# Design review: a minibinder against the ascorbate-specific PTS EIIA component

The target was the EIIA component of the ascorbate-specific phosphotransferase system (PTS) from Mycoplasma pneumoniae.

Target sequence: MTKLDFKAVLKQHHTVRLHQTAQDWKQAIQLCIHPLIAAKLVQPAYFDDILKSVAQYGPYFIIAENVAMPHAQNNGTVQQNCFSLVTLKEPVYFDNDPRPVRLLIGLAATSAAIHTTEALPQIAALVEDTQVVKDLLDCCDETSLFAVIDRVNLHKYLT

Starting binder, 90 residues: NKEEVIKVVKKKMKELLEEGKLEEEYREAAKEFARHQIKRVRKAPSEEDLKDFLRIQINLLSVILIEGNFDDTSVKTIRELMKEFANFAA

Predicted complex (target, then binder):
């Protein structure tokens, strides 16, 4: 069993999309999840599962200023643990929520334990520094994006 | 203010590990999160940085509660920690 690595997954499966345009939050989530579907890491129904989760709980995965982490529980639709990263030119807003979102980190975990003990800690390490988030939003290419990511110890919260 | 946050983290983590019914992998992850939270709080360069960090921690704990299936005692302890963080971040 290989430990889940945020940067390695993004590189291996080509799931980074920079300075995208989305008309609304559903399109923003679709931008995150479509690359995962195309790489066969999740089934198409995983996108629907995320929409159901937002309908049930609201936008609970807005975790930091400008940052959302779209995900759902695995109902048989997650084939591999994976991530995507999308930045938007302009923010999107969830219904009746004033928090802007420009950075979306798509997440799919095969189990709740992997979500919480492996995936979430790496994302937490990345986004807890507001300057790192600002720098990620400014990146125009993947070389600069990964240079920003390399400034962070993503494994600081891992066992 | 930092020391009071640290006391709350230690107290609630102890309650979670002793009174909750966390599966072993969650127990180890919880210990590491708490250890790092304490370290990060001690190194916070300003009160505003501390408050920002605590707000993110509240959001992360909320995600954890929704994603996982925890016993009622663990849920209560985690929500109490979130309330304490909210008080400090006010």
């Amino acid at each position: 069993m290989t430990k889940l690595d945020f940067k390695a997954v993004l590189k291996q499966h080509h799931t980074v999309r920079l300075h995208q345009t989305a008309q609304d939050w559903k399109q923003a989530i679709q931008l995150c999840i479509h690359p995962l579907i195309a790489a066969k890491l999740v089934q198409p129904a995983y996108f629907d599962d995320i929409l159901k989760s937002v309908a049930q709980y609201g936008p609970y995965f807005i975790i930091a200023e400008n940052v959302a982490m779209p995900h759902a529980q695995n109902n048989g639709t997650v084939q591999q643990n994976c991530f995507s990263l999308v930045t938007l030119k302009e923010p999107v807003y969830f219904d009746n929520d004033p928090r802007p979102v420009r950075l979306l980190i798509g997440l799919a975990a095969t189990s709740a334990a992997i979500h919480t003990t492996e995936a979430l800690p790496q994302i937490a390490a990345l986004v807890e520094d507001t300057q790192v988030v600002k720098d990620l939003l400014d990146c125009c290419d993947e070389t600069s994006l990964f240079a920003v990511i390399d400034r962070v110890n993503l494994h600081k919260y891992l066992t | 203010n930092k020391e009071e946050v640290i006391k709350v983290v230690k107290k609630k983590m102890k309650e979670l590990l002793e009174e909750g019914k966390l599966e072993e992998e969650y127990r180890e992850a919880a210990k590491e999160f708490a250890r790092h939270q304490i370290k990060r709080v001690r190194k916070a360069p300003s009160e505003e940085d501390l408050k920002d960090f605590l707000r993110i921690q509240i959001n992360l704990l909320s995600v954890i509660l929704i994603e996982g299936n925890f016993d009622d005692t663990s849920v209560k302890t985690i929500r109490e920690l979130m309330k304490e963080f909210a008080n400090f971040a006010a």

The site combined a largely nonpolar helical surface, including target T116, T117, L120, P121 and A124, with loops carrying Y60, I63 and H71 and a tail running from K156 to T159. Binder helix 2 lay against the helical surface and the tail, while helix 3 bridged that surface and the loops. All structures and outcomes here came from computational prediction, with nothing measured in an assay.

## Step 1: H36->Q/N59->V

The starting binder was the first incumbent, or best design so far. Its H36 rested on target K156 and Y157, and its N59 hydrogen-bonded to the backbone of target I63. Replacing both was predicted to diminish binding sharply.

Q36 kept both neighbors and bonded to the K156 backbone. V59 still touched I63, but a valine side chain cannot hydrogen-bond. Losing that bond, the histidine ring or both may have been responsible.

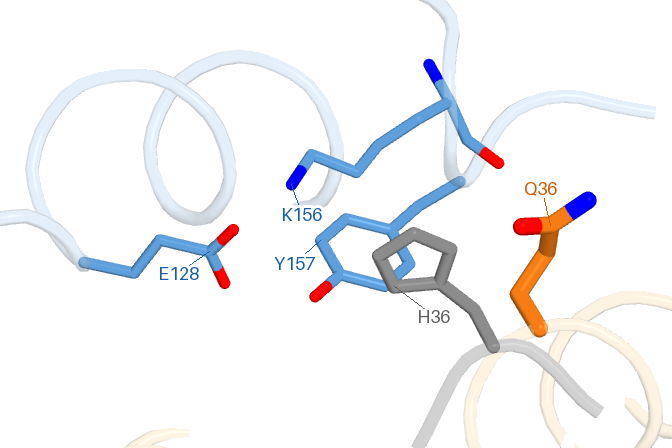
H36->Q beside target E128, K156 and Y157, with the old side chain gray, the new one orange and target residues blue. Throughout, dashed lines are the polar contacts of just the one model drawn; the text counts only contacts that most of the models share.

## Step 2: A29->I/I56->L

Binder A29 in helix 2 touched target T117, and I56 in helix 3 touched target A64. The pair was predicted to boost binding and was carried forward.

I29 added target P121, L56 shifted to target I63 and E128, and binder H36 gained a hydrogen bond to E128. Fuller packing plausibly helped, though neither replacement could be credited alone.

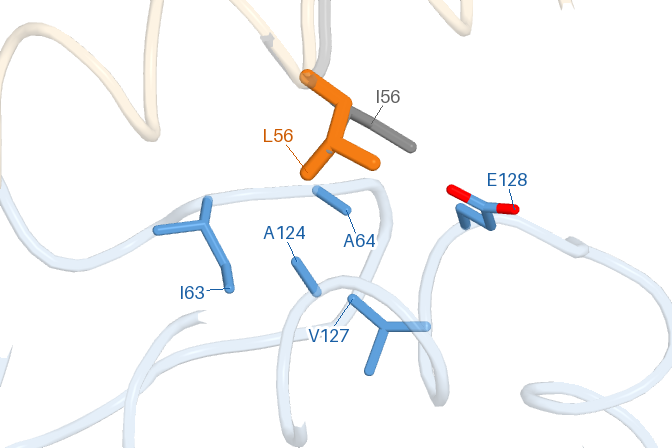
I56->L among target I63, A64, A124, V127 and E128.

## Step 3: L56->I/E67->D

Binder L56 lay against target I63 and E128. Farther along helix 3, E67 contacted target Q73, A112 and H115. These replacements were predicted to diminish binding, with some doubt, and the incumbent stayed.

I56 traded target I63 for A64, while D67 hydrogen-bonded to target Y60, H71 and H115. Binder Y26 lost its bond to the target A113 backbone, so the new polar contacts may have cost some fit elsewhere.

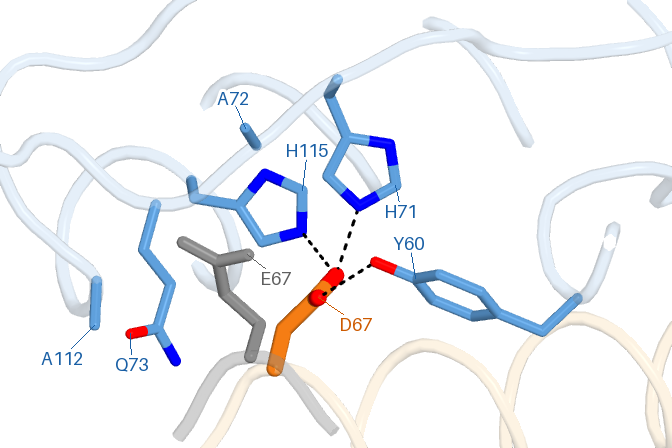
E67->D near target Y60, H71, Q73 and H115.

## Step 4: F33->M/G68->N

Binder F33 in helix 2 sat against target P121 and Y157, while the loop residue G68 grazed target A112. The combination was predicted to diminish binding severely and was dropped.

The binder could not be placed reliably, leaving no contacts to interpret. Flexible methionine may have been a poor substitute for a flat ring against proline and tyrosine, but it was not tested alone.

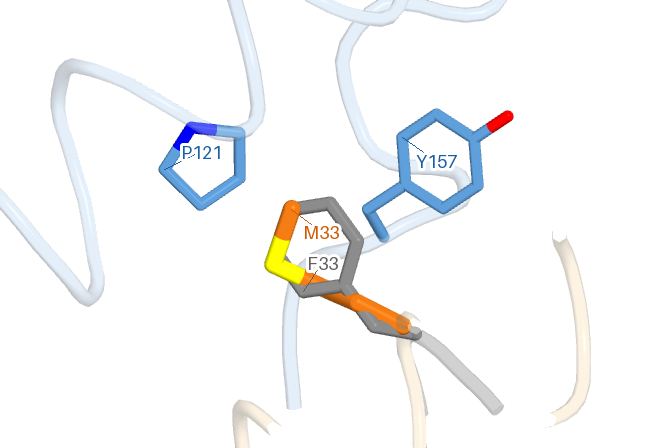
F33->M beside target P121 and Y157.

## Step 5: H36->N

In the incumbent, H36 hydrogen-bonded to target E128 and Y157 and also touched K156. This single replacement was predicted to diminish binding greatly, so histidine stayed.

N36 retained only its contact with Y157, and binder Y26 lost target A113 and T117. Asparagine is polar too, but probably lacked the reach and ring surface to seat helix 2 in the same way.

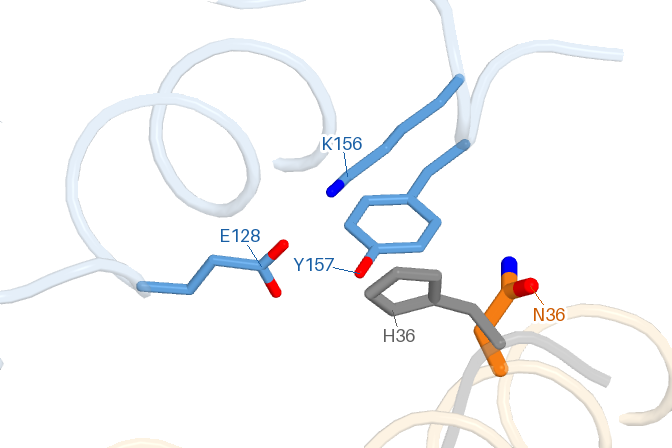
H36->N with target E128, K156 and Y157.

## Step 6: V63->F/E67->D

Binder V63 in helix 3 leaned on target Y60, and E67 on target Q73, A112 and H115. Together, the replacements were predicted to diminish binding steeply, and neither was kept.

No dependable arrangement of the complex emerged. Phenylalanine may have been too bulky beside Y60, although the aspartate could also have contributed.

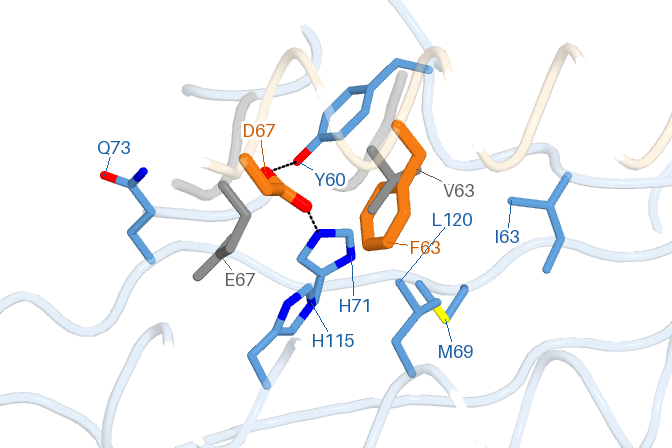
V63->F/E67->D among target Y60, M69, H71, Q73 and H115.

## Step 7: I29->A/I66->V

Binder I29 covered target T117 and P121, while I66 in helix 3 met target Y57 and Y60. Trimming both was tentatively predicted to diminish binding, and the incumbent stood.

V66 kept both tyrosines, A29 reached only T117, and binder F33 lost target P121 and Y157. Looser packing was a possible cause, with each replacement's share unresolved.

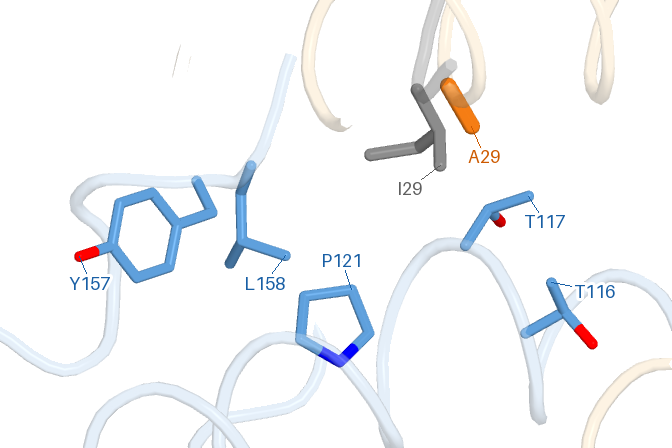
I29->A near target T117, P121 and Y157.

## Step 8: H36->K/E67->D

Binder H36 bridged target E128 and the tail, while E67 rested by target Q73, A112 and H115. This variant was predicted to diminish binding heavily and was set aside.

K36 bonded to the backbone of target K156 and L158, D67 bonded to target Y60, H71 and H115, and binder R40 formed a salt bridge with E128. These gains apparently could not offset the losses, which included the histidine ring and binder Y26's hold on target A113 and T117.

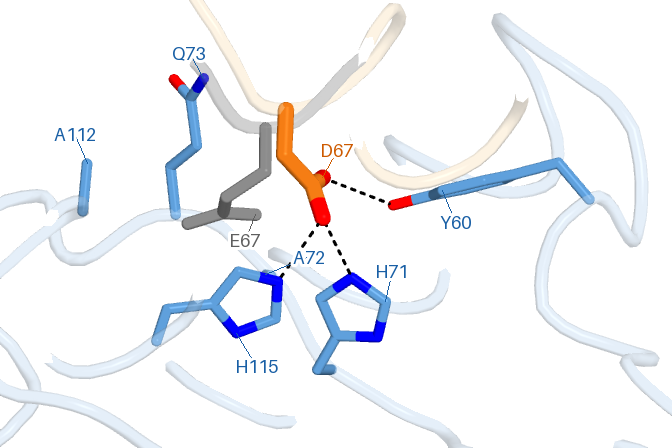
E67->D beside target Y60, H71, Q73 and H115.

## Step 9: F53->Y

Binder F53 in helix 3 made only glancing contact with target E128 and Y157. Adding a hydroxyl was predicted to boost binding slightly, and Y53 entered the incumbent.

The tyrosine remained peripheral. Binder E25, E32 and F33 picked up target T117, Y157 and A124, respectively, while H36 lost its hydrogen bonds to E128 and Y157. Any benefit was probably indirect.

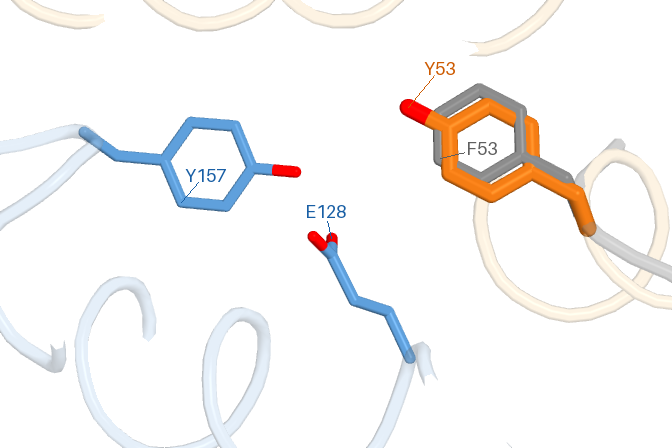
F53->Y near target E128 and Y157.

## Step 10: E25->P/V63->E

Binder E25 in helix 2 touched target T117, and V63 touched target Y60. Exchanging both was predicted to diminish binding by a wide margin, leaving the incumbent in place.

P25 kept T117, and E63 hydrogen-bonded to target H71 and H115, but binder Y26 lost target A113 and T117. Burying a carboxylate may have been costly, or proline may have disturbed the helix next to Y26.

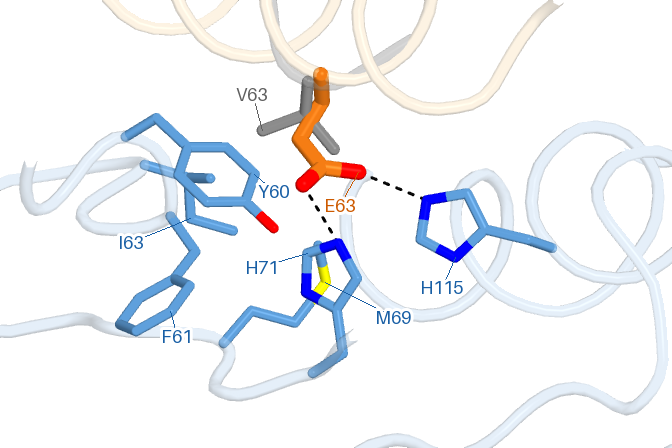
V63->E among target Y60, M69, H71 and H115.

## Step 11: L56->F/G68->N

Binder L56 contacted target I63 and E128, while G68 scarcely reached target A112. The resulting design was predicted to boost binding and became the incumbent.

F56 kept both neighbors and added target A64, A124 and V127, suggesting that the larger ring filled a nonpolar patch between loop and helix. N68 hydrogen-bonded to target T116. This step alone could not separate the two effects.

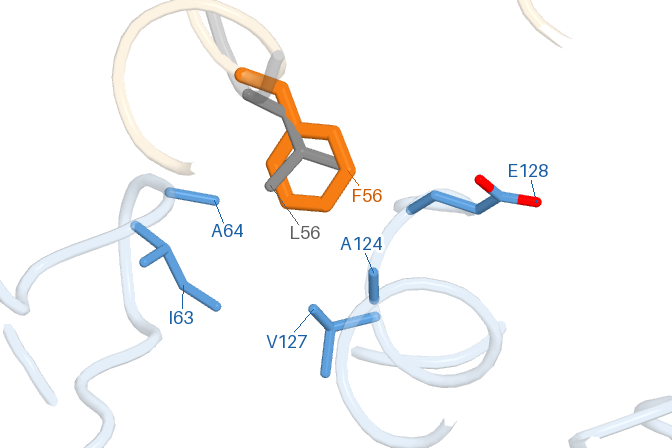
L56->F among target I63, A64, A124, V127 and E128.

## Step 12: E67->V

Binder E67 touched target Q73, A112 and H115, and its backbone hydrogen-bonded to Q73. Valine was predicted to leave binding about the same and was not adopted.

V67 preserved the backbone bond and the H115 contact, suggesting that a negative charge was unnecessary here.

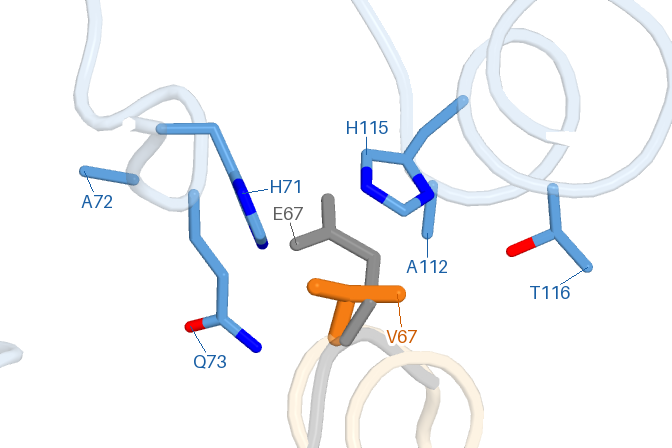
E67->V beside target Q73, A112 and H115.

## Step 13: I29->H/L60->M

Binder I29 now lay on target T117 and L158, and L60 in helix 3 on target I63 and A124. The two replacements were predicted to diminish binding and were discarded.

H29 bonded to target T159 and the T117 backbone, M60 traded A124 for target L120, and binder F33 lost target P121. Disturbed nonpolar packing, from either replacement, may have outweighed the new bonds.

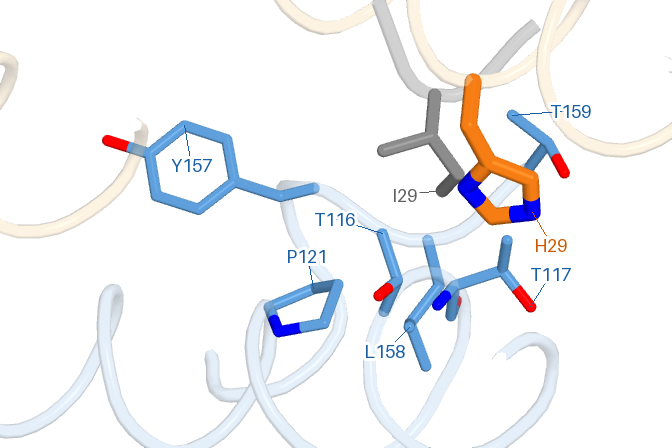
I29->H near target T117, L158 and T159.

## Step 14: I29->Q

Binder I29, resting on target T117 and L158, was next replaced alone. Predicted binding hardly moved, and isoleucine stayed.

Q29 kept T117 and exchanged the L158 contact for a bond to the target Y157 backbone. The position appeared to tolerate a polar side chain.

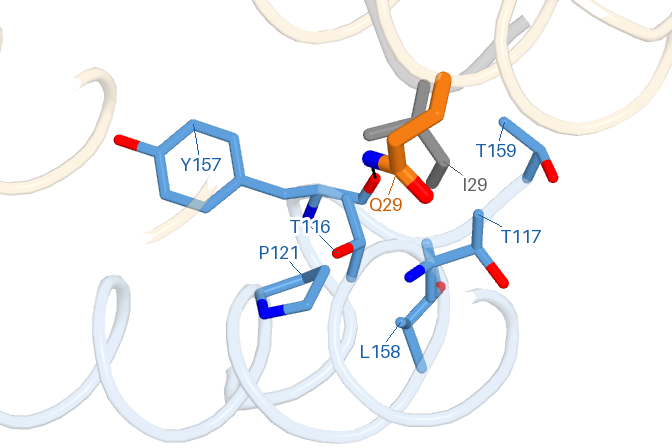
I29->Q beside target T117, Y157 and L158.

## Step 15: I29->A

Alanine removed most of the binder side chain that spanned target T117 and L158. Binding was predicted to be essentially unchanged, and the incumbent remained.

A29 touched only T117, so bulk here seemed dispensable in this design, whatever it had contributed earlier.

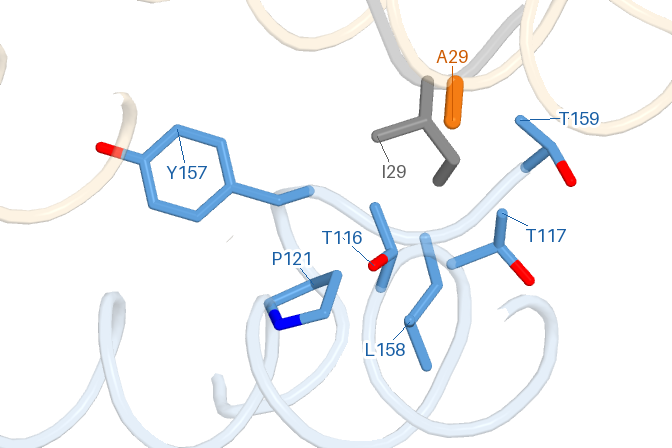
I29->A with target T117, P121 and L158.

## Step 16: N68->G

Binder N68 hydrogen-bonded to target T116. Restoring glycine made little difference to predicted binding, and asparagine was retained.

G68 only brushed target Q73 and A112, while binder Y26 gained a bond to the A112 backbone. The result pointed to F56 as the main source of the gain in step 11.

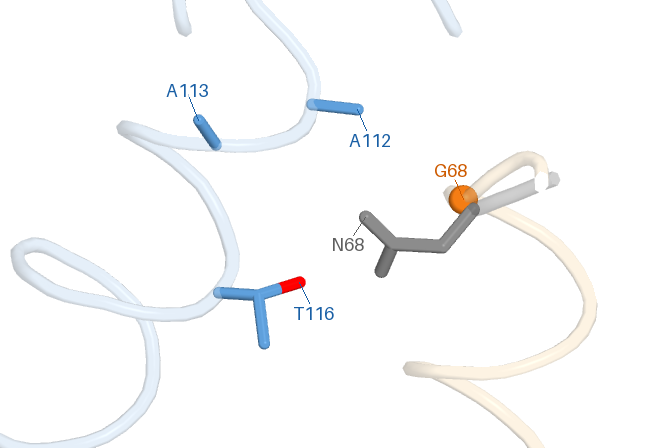
N68->G near target A112, A113 and T116.

## The resulting design: A29->I/F53->Y/I56->F/G68->N

The best design overall came from step 11. Its replacements were together predicted to boost binding greatly over the start, with a confidently modelled interface.

Final sequence: NKEEVIKVVKKKMKELLEEGKLEEEYREIAKEFARHQIKRVRKAPSEEDLKDYLRFQINLLSVILIENNFDDTSVKTIRELMKEFANFAA

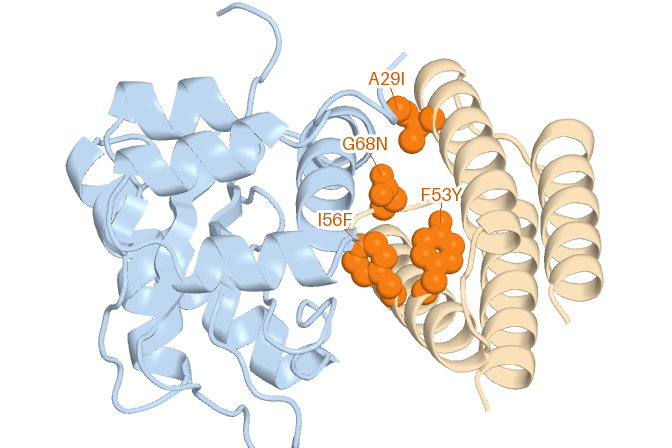
The whole final complex, with the target pale blue, the binder pale orange and side chains differing from the start as orange spheres.

## What this target wants from a binder

The predictions favored a large nonpolar side chain at binder position 56, with phenylalanine the best tried against target I63, A64, A124 and V127. They also favored histidine at 36 against the target's tail and, slightly, tyrosine at 53.

The best design retained aromatic Y26 and F33 on the target's helical surface, N59 bonded to the target I63 backbone, and aliphatic L60, V63, I64 and I66 along helix 3. None was tested alone, so the case for keeping them was less direct. Binder positions 29, 67 and 68 each tolerated some change.

The predictions argued against asparagine at binder position 36. From paired replacements only, they also cast doubt on glutamine or lysine there, methionine at 33, bulk or charge at 63, proline at 25 and aspartate at 67. Variants with new hydrogen bonds often fared worse when contacts around binder Y26 or F33 were lost, so the predictions favored preserving that packing over adding polar contacts.